# Side-chain changes in a minibinder against a winged helix-turn-helix regulator

The target was a winged helix-turn-helix transcriptional regulator from Streptomycetaceae, possibly one domain of the full protein.

Target sequence: MPDRIGRWRRRGSDGDQGRQRDGSSEYLQRNPEKFPMADSDRFLQGIHDVRHLISGEWTWDVLVTLHGGPLHYTILLDAIQSKQNGSGWPGKKHNYLRDGTLNRTLRRLEQGDLVKHNRETEFPYRSAYELTPPAKELLTAMVPVVVWAESNADLVEHARQRRRAEKSGGD

Starting design, a 67-residue minibinder: NENEEKIARLEFLLSIALDGLASLEERAEEVRRSGDDPEEYERLKEMVEIFKGNVEMIRERLRELRQ

In silico complex, binder last:
Amino acid sequence: MPDRIGRWRRRGSDGDQGRQRDGSSEYLQRNPEKFPMADSDRFLQGIHDVRHLISGEWTWDVLVTLHGGPLHYTILLDAIQSKQNGSGWPGKKHNYLRDGTLNRTLRRLEQGDLVKHNRETEFPYRSAYELTPPAKELLTAMVPVVVWAESNADLVEHARQRRRAEKSGGD
Amino acid sequence: NENEEKIARLEFLLSIALDGLASLEERAEEVRRSGDDPEEYERLKEMVEIFKGNVEMIRERLRELRQ
Repeated sequence: MPDRIGRWRRRGSDGDQGRQRDGSSEYLQRNPEKFPMADSDRFLQGIHDVRHLISGEWTWDVLVTLHGGPLHYTILLDAIQSKQNGSGWPGKKHNYLRDGTLNRTLRRLEQGDLVKHNRETEFPYRSAYELTPPAKELLTAMVPVVVWAESNADLVEHARQRRRAEKSGGD
Repeated sequence: NENEEKIARLEFLLSIALDGLASLEERAEEVRRSGDDPEEYERLKEMVEIFKGNVEMIRERLRELRQ
């Protein structure tokens, strides 16, 4: 019966209903079928897997830039470097992508099968990076998350500004 | 102007959504043709419907801005 994934979530904003340690709220008709622990664990595992798969400050910049099709390394580097810097969030590396960082990012993405590096063995020895089908699907899977962020722009901007204030000593 | 900028961003988002939907549809068709894994085919069909929903959401927002 319990209907509560949506309802339970919305109550999480009212201070602290979470004095309990169980993984789910009223959904807990003492009926684990509505929120079995295995389903919650699988959801959390999926979140962890994606977080690790796309780790790295420049991962999304690479994936989004390659959306338009295969690019040679220098064109990819130039395209990312020519944009407004970073994500707008405070950090030590946000403003400029260096060669070594792009190379490491591409190797991680290649190892995770999100980017393919096509190396020709014959002259003119062309070399290009492109998205794999799973990476295209991952970008598509992120669409509703991006829409959510745009729909919550005030929340996001406020969070960015508070992070900046914390890093600069509260000014 | 602001609506033109919003439209351009949504059109880019639509291009991402359509590209991934096409890739998923091709993968689902390959799995269907092989016949080797019907459970995977059913999972892929569910994902296709979800991705179609993403496309329709973006198209609806574009219609609102253009009207």

The structures and outcomes described here are computed predictions, and none has been checked by experiment.

The starting design laid two helices against a helical surface of the target. On the binder's first helix, Phe12 packed on target Val64 and His67, Ser15 hydrogen-bonded to His67, and Ile16 touched His67 and Leu139. The backbone at Ile16 and Gly20 hydrogen-bonded to target Thr140. Binder Asp19 formed a salt bridge with target Lys136, while Ser23, Leu24 and Arg27 gathered around target Glu137.

On the binder's second helix, Phe51 lay over target Glu137, Thr140 and Ala141, Asn54 rested on Pro144, and Met57 met Val147. Each variant made one change to the best design so far and was compared with it.

## 1. Leu13Phe

Leu13Phe, in the binder's first helix, was predicted to impair binding. Leucine had only grazed target Val143 and Val146, and with phenylalanine the binder could not be placed reliably. An aromatic ring might seem a good match for two valines, but it may have been too bulky or rigid for this space. Leu13 stayed.

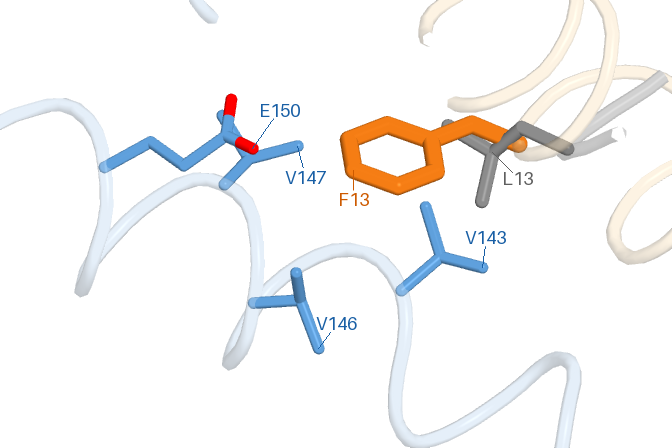
Leu13Phe near target Val143, Val146, Val147 and Glu150, with the old side chain gray, the new one orange and target residues blue, as in every close-up. Throughout, dashed lines are the polar contacts of just the one model drawn; the discussion ignores those that don't recur across predictions.

## 2. Phe12Asp

Phe12Asp was expected to hurt greatly. The binder's phenylalanine had packed against target Val64 and His67, whereas the aspartate variant had no dependable pose. A short, charged side chain probably could not replace the broad nonpolar face of the ring, and the change was dropped.

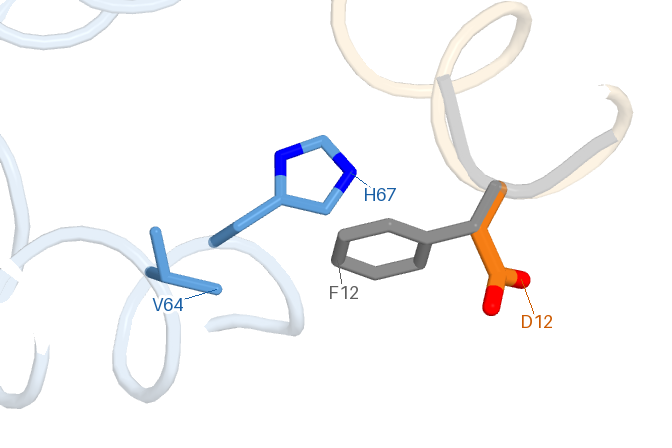
Phe12Asp beside target Val64 and His67, with the variant laid onto the earlier design's pose.

## 3. Leu21Lys

With Leu21Lys, the design was about equal by the score. Both leucine and lysine at this first-helix position merely brushed target Thr140. So marginal a contact apparently left room for a charge without gaining anything from it. The starting design remained the best so far.

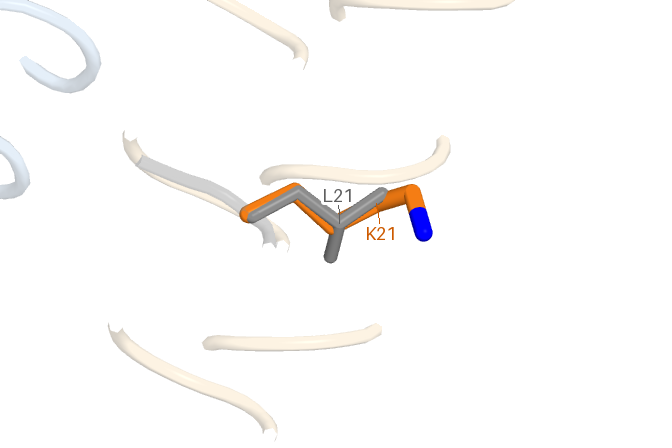
Leu21Lys, with no target residue close enough to be drawn.

## 4. Leu24Ala

Leu24Ala was predicted to improve binding by a large margin. The binder's leucine had packed on target Glu137. Alanine kept that packing and added a backbone hydrogen bond to the same glutamate. Trimming a bulky hydrophobic group beside a charged residue may have let the first helix settle more closely. This variant became the best design so far.

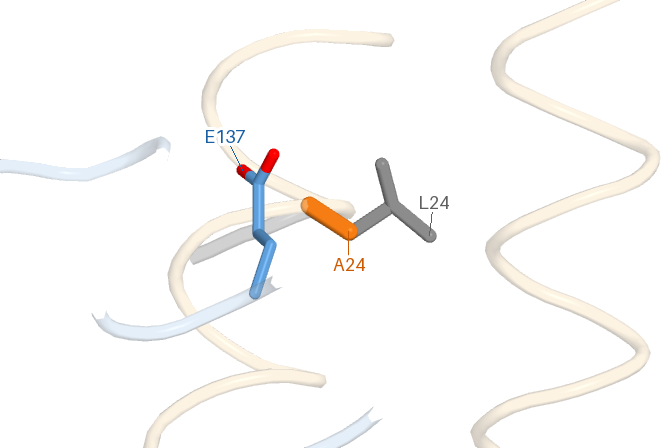
Leu24Ala beside target Glu137.

## 5. Asn1Ser

Asn1Ser was expected neither to help nor to hurt. The position lay in a loop at the binder's N-terminus, where neither residue held a lasting contact with the target. Exchanging small polar groups there had little to act on, and Asn1 was retained.

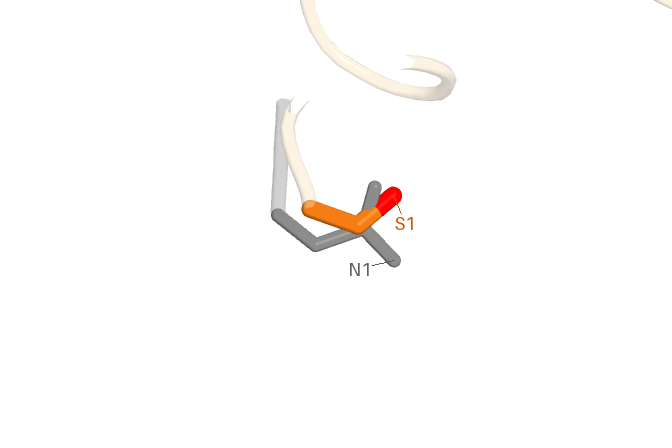
Asn1Ser, with no target residue within drawing range.

## 6. Phe12Asn

By the score, Phe12Asn was far inferior. The ring's packing on target Val64 and His67 disappeared, and asparagine found no stable partner. New contacts elsewhere did not compensate: binder Leu13 met target Val146, Asn54 met Pro144, and Ile58 met Val143.

Since neutral asparagine fared badly just as aspartate had, loss of the large nonpolar ring was a likelier explanation than charge alone. Phe12 was kept.

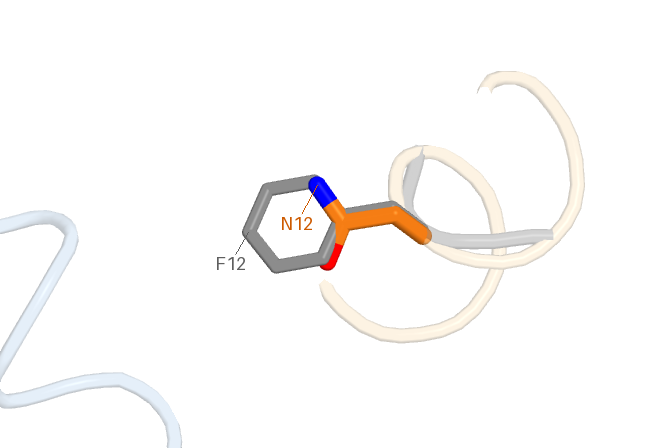
Phe12Asn, with the old binder laid onto the new pose and no target residue near enough to show.

## 7. Arg61Ile

Arg61Ile, in the binder's second helix, was expected to hurt. Neither arginine nor isoleucine touched the target consistently, although binder Asn54 shifted its packing from target Val143 to Pro144. The contacts did not explain the result. A β-branched residue may have suited the helix less well, and the arginine stayed.

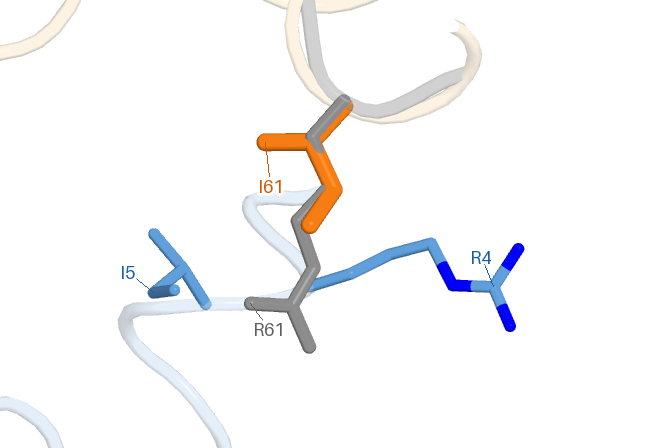
Arg61Ile with target Arg4 and Ile5, the old binder laid onto the new pose.

## 8. Ile58Val

Ile58Val left predicted binding essentially unchanged. Valine, one carbon shorter, made the same faint contact with target Val143 from the second helix. Binder Asn54 again moved from target Val143 to Pro144, so that shift alone was unlikely to account for the previous outcome. The change was not adopted.

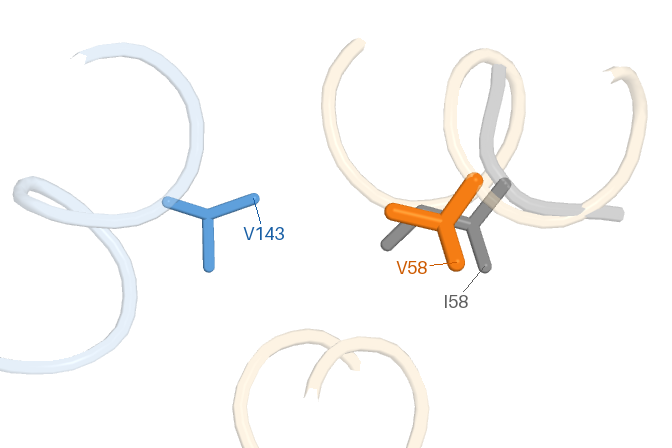
Ile58Val next to target Val143.

## 9. Asp19Asn

The Asp19Asn variant was roughly level by the score. The binder's aspartate had packed on target His67 and Lys136 and formed a salt bridge with the lysine. Asparagine, similar in shape but neutral, preserved the packing without the bridge. This suggested that fit mattered more here than the ion pair. Asp19 remained in place.

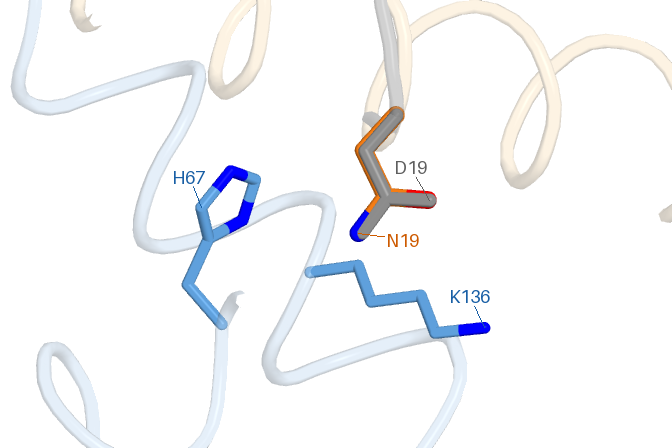
Asp19Asn with target His67 and Lys136.

## 10. Ser15Asn

Ser15Asn was predicted to impair binding. The binder's serine had hydrogen-bonded to target His67, but asparagine only packed against it. Binder Phe12 also lost its contact with His67, Asp19 its salt bridge with Lys136, and Asn54 its packing on Val143. The longer amide probably could not reproduce the hydroxyl's geometry and disturbed its neighbors, so serine was retained.

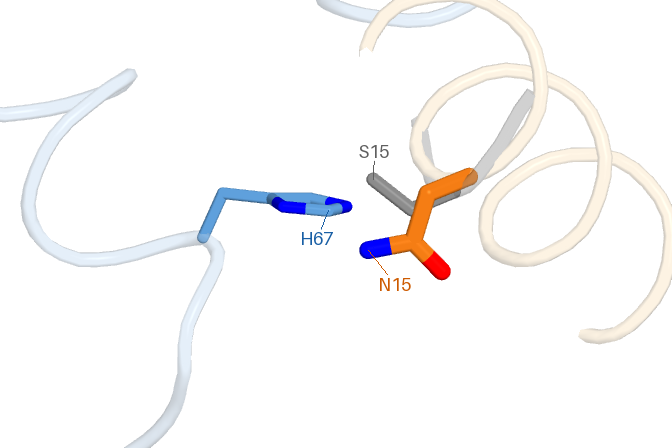
Ser15Asn beside target His67.

## 11. Arg9Tyr

Arg9Tyr, early in the binder's first helix, was superior by the score. Arginine had packed on target Glu150 and formed a salt bridge with it. Tyrosine kept the packing and made a hydrogen bond instead. The gain came even though binder Phe12 lost contact with target Val64, and Asn54 with Val143.

A rigid ring with a hydroxyl may have served this spot better than a flexible charged chain. The variant, now carrying Tyr9 and Ala24, became the best design so far.

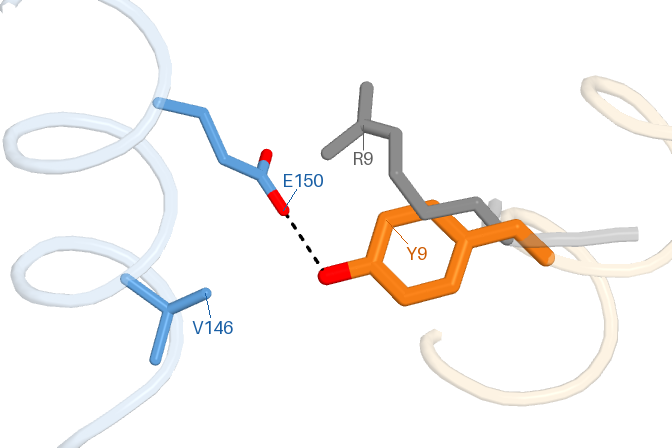
Arg9Tyr near target Val146 and Glu150.

## 12. Gly20Val

Gly20Val was predicted to impair binding severely. The binder's glycine had lain lightly against target Lys136, Glu137 and Thr140, and with valine no trustworthy arrangement of the complex emerged. Glycine's sparse contacts probably concealed a tight fit: lacking a side chain, it could let the helix approach where a branched residue would collide. Gly20 stayed.

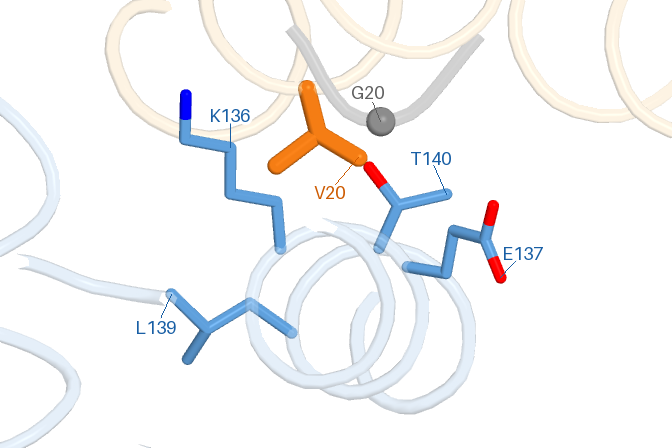
Gly20Val among target Lys136, Glu137, Leu139 and Thr140.

## 13. Phe51Trp

Enlarging the second-helix ring with Phe51Trp was expected to hurt. Tryptophan preserved phenylalanine's packing on target Glu137, Thr140 and Ala141 and added a hydrogen bond to Glu137. However, binder Ser23 lost its packing on Glu137 and its hydrogen bonds to that residue and the target's Pro133 backbone. The larger ring seemed to gain its bond at the serine's expense, and it was not carried forward.

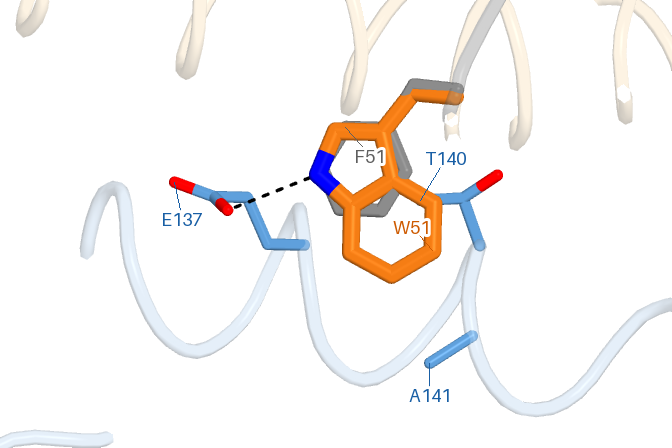
Phe51Trp with target Glu137, Thr140 and Ala141, the old binder laid onto the new pose.

## 14. Ile16Leu

Ile16Leu proved inferior by the score. From the middle of the binder's first helix, isoleucine had packed on target His67, Leu139 and Thr140, while leucine reached only the first two. The residues are equal in size and both hydrophobic, so the position of the branch probably mattered. Isoleucine was kept.

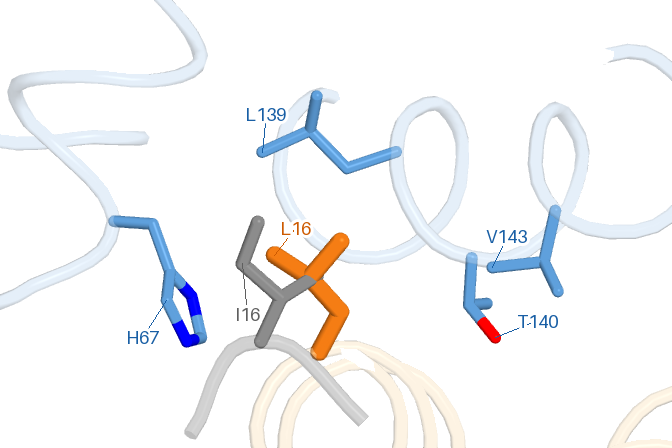
Ile16Leu among target His67, Leu139, Thr140 and Val143.

## 15. Ile16Tyr

At the same position, Ile16Tyr was expected to hurt a great deal. Where isoleucine had fitted against target His67, Leu139 and Thr140, tyrosine left the binder's placement uncertain. Together with the leucine result, this suggested a site with strict shape requirements and little room for a long ring. The change was discarded.

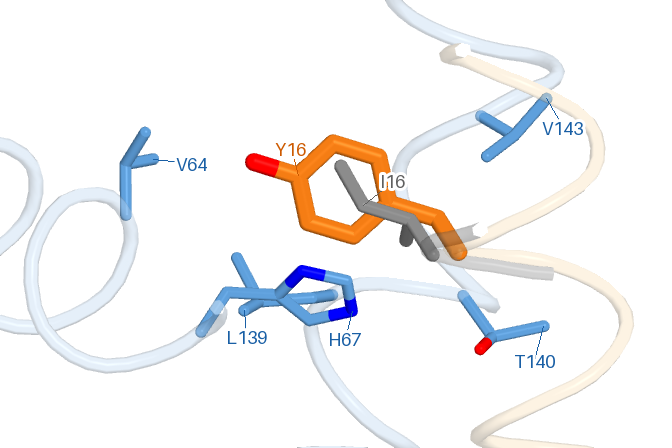
Ile16Tyr with target Val64, His67, Leu139, Thr140 and Val143.

## 16. Met47Phe

For Met47Phe, in the binder's second helix, the prediction was strongly impaired binding. Methionine had only skimmed target Glu137, whereas phenylalanine packed against it. The added contact did not by itself explain the decline, though a stiff ring may have crowded a glutamate already engaged by several binder residues. Met47 was retained.

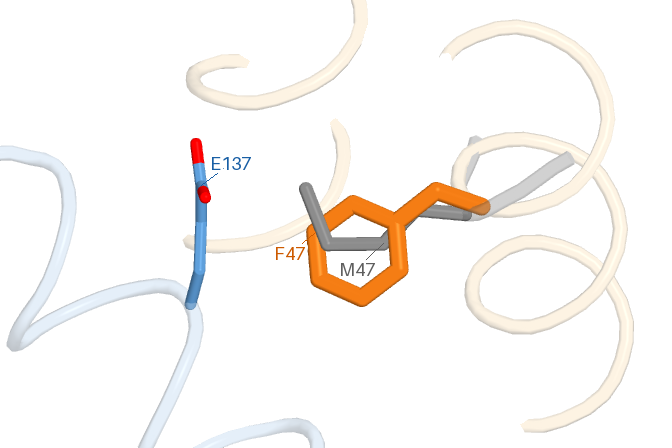
Met47Phe beside target Glu137.

## 17. Glu46Ala

Glu46Ala was expected to make little difference. Neither glutamate nor alanine at this second-helix position kept up a contact with the target. Both suit a helix, which may be why removing the charge was tolerated. The best design so far was unchanged.

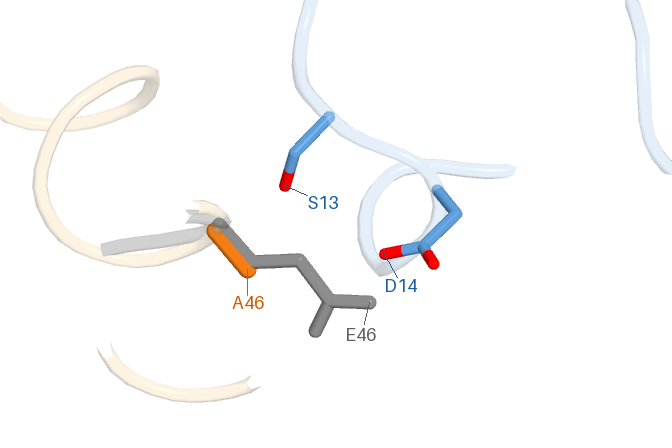
Glu46Ala with target Ser13 and Asp14, the old binder laid onto the new pose.

## The final design

The best design overall carried Leu24Ala and Arg9Tyr. It was far superior to the start by the score, and its interface was predicted with confidence.

Final sequence: NENEEKIAYLEFLLSIALDGLASAEERAEEVRRSGDDPEEYERLKEMVEIFKGNVEMIRERLRELRQ

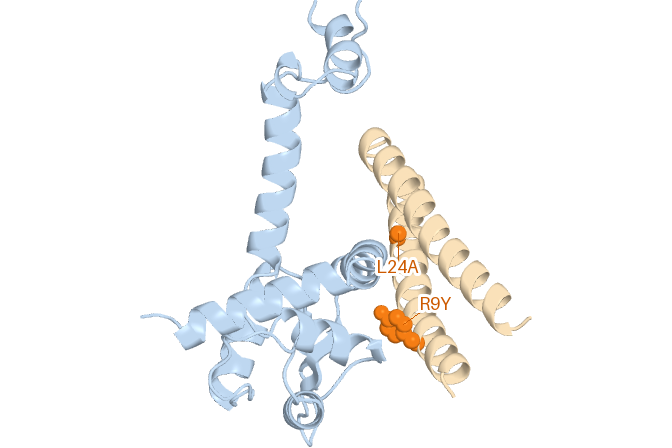
The whole final complex, with the target pale blue, the binder pale orange and the side chains that differ from the start as orange spheres.

## What this target wants from a binder

The predictions favored a closely fitted first helix. Around target His67, they preferred a large nonpolar ring at binder position 12, a small hydroxyl at 15, and isoleucine at 16, which also reached target Leu139 and Thr140. Tyrosine was favored over arginine at binder position 9, opposite target Glu150. Position 19 accepted either aspartate or asparagine against target His67 and Lys136.

Near target Glu137, the predictions favored compact side chains: glycine at binder position 20 and alanine at 24, with room for Ser23 to hydrogen-bond to Glu137 and the Pro133 backbone. On the second helix, phenylalanine at 51 covered target Glu137, Thr140 and Ala141. Binder Arg27 formed a salt bridge with Glu137, and Asn54 engaged the target's Thr140 backbone and Pro144, but neither these two nor Ser23 was varied.

The changes to avoid, according to the predictions, were added bulk at binder positions 13, 15, 16, 20, 47 and 51, small polar residues at 12, leucine at 16 and isoleucine at 61. Positions 1, 21, 46 and 58 tolerated the substitutions tried. Overall, the modelled interface favored side chains that fitted without displacing their neighbors, and an extra contact or a salt bridge was no guarantee of better predicted binding.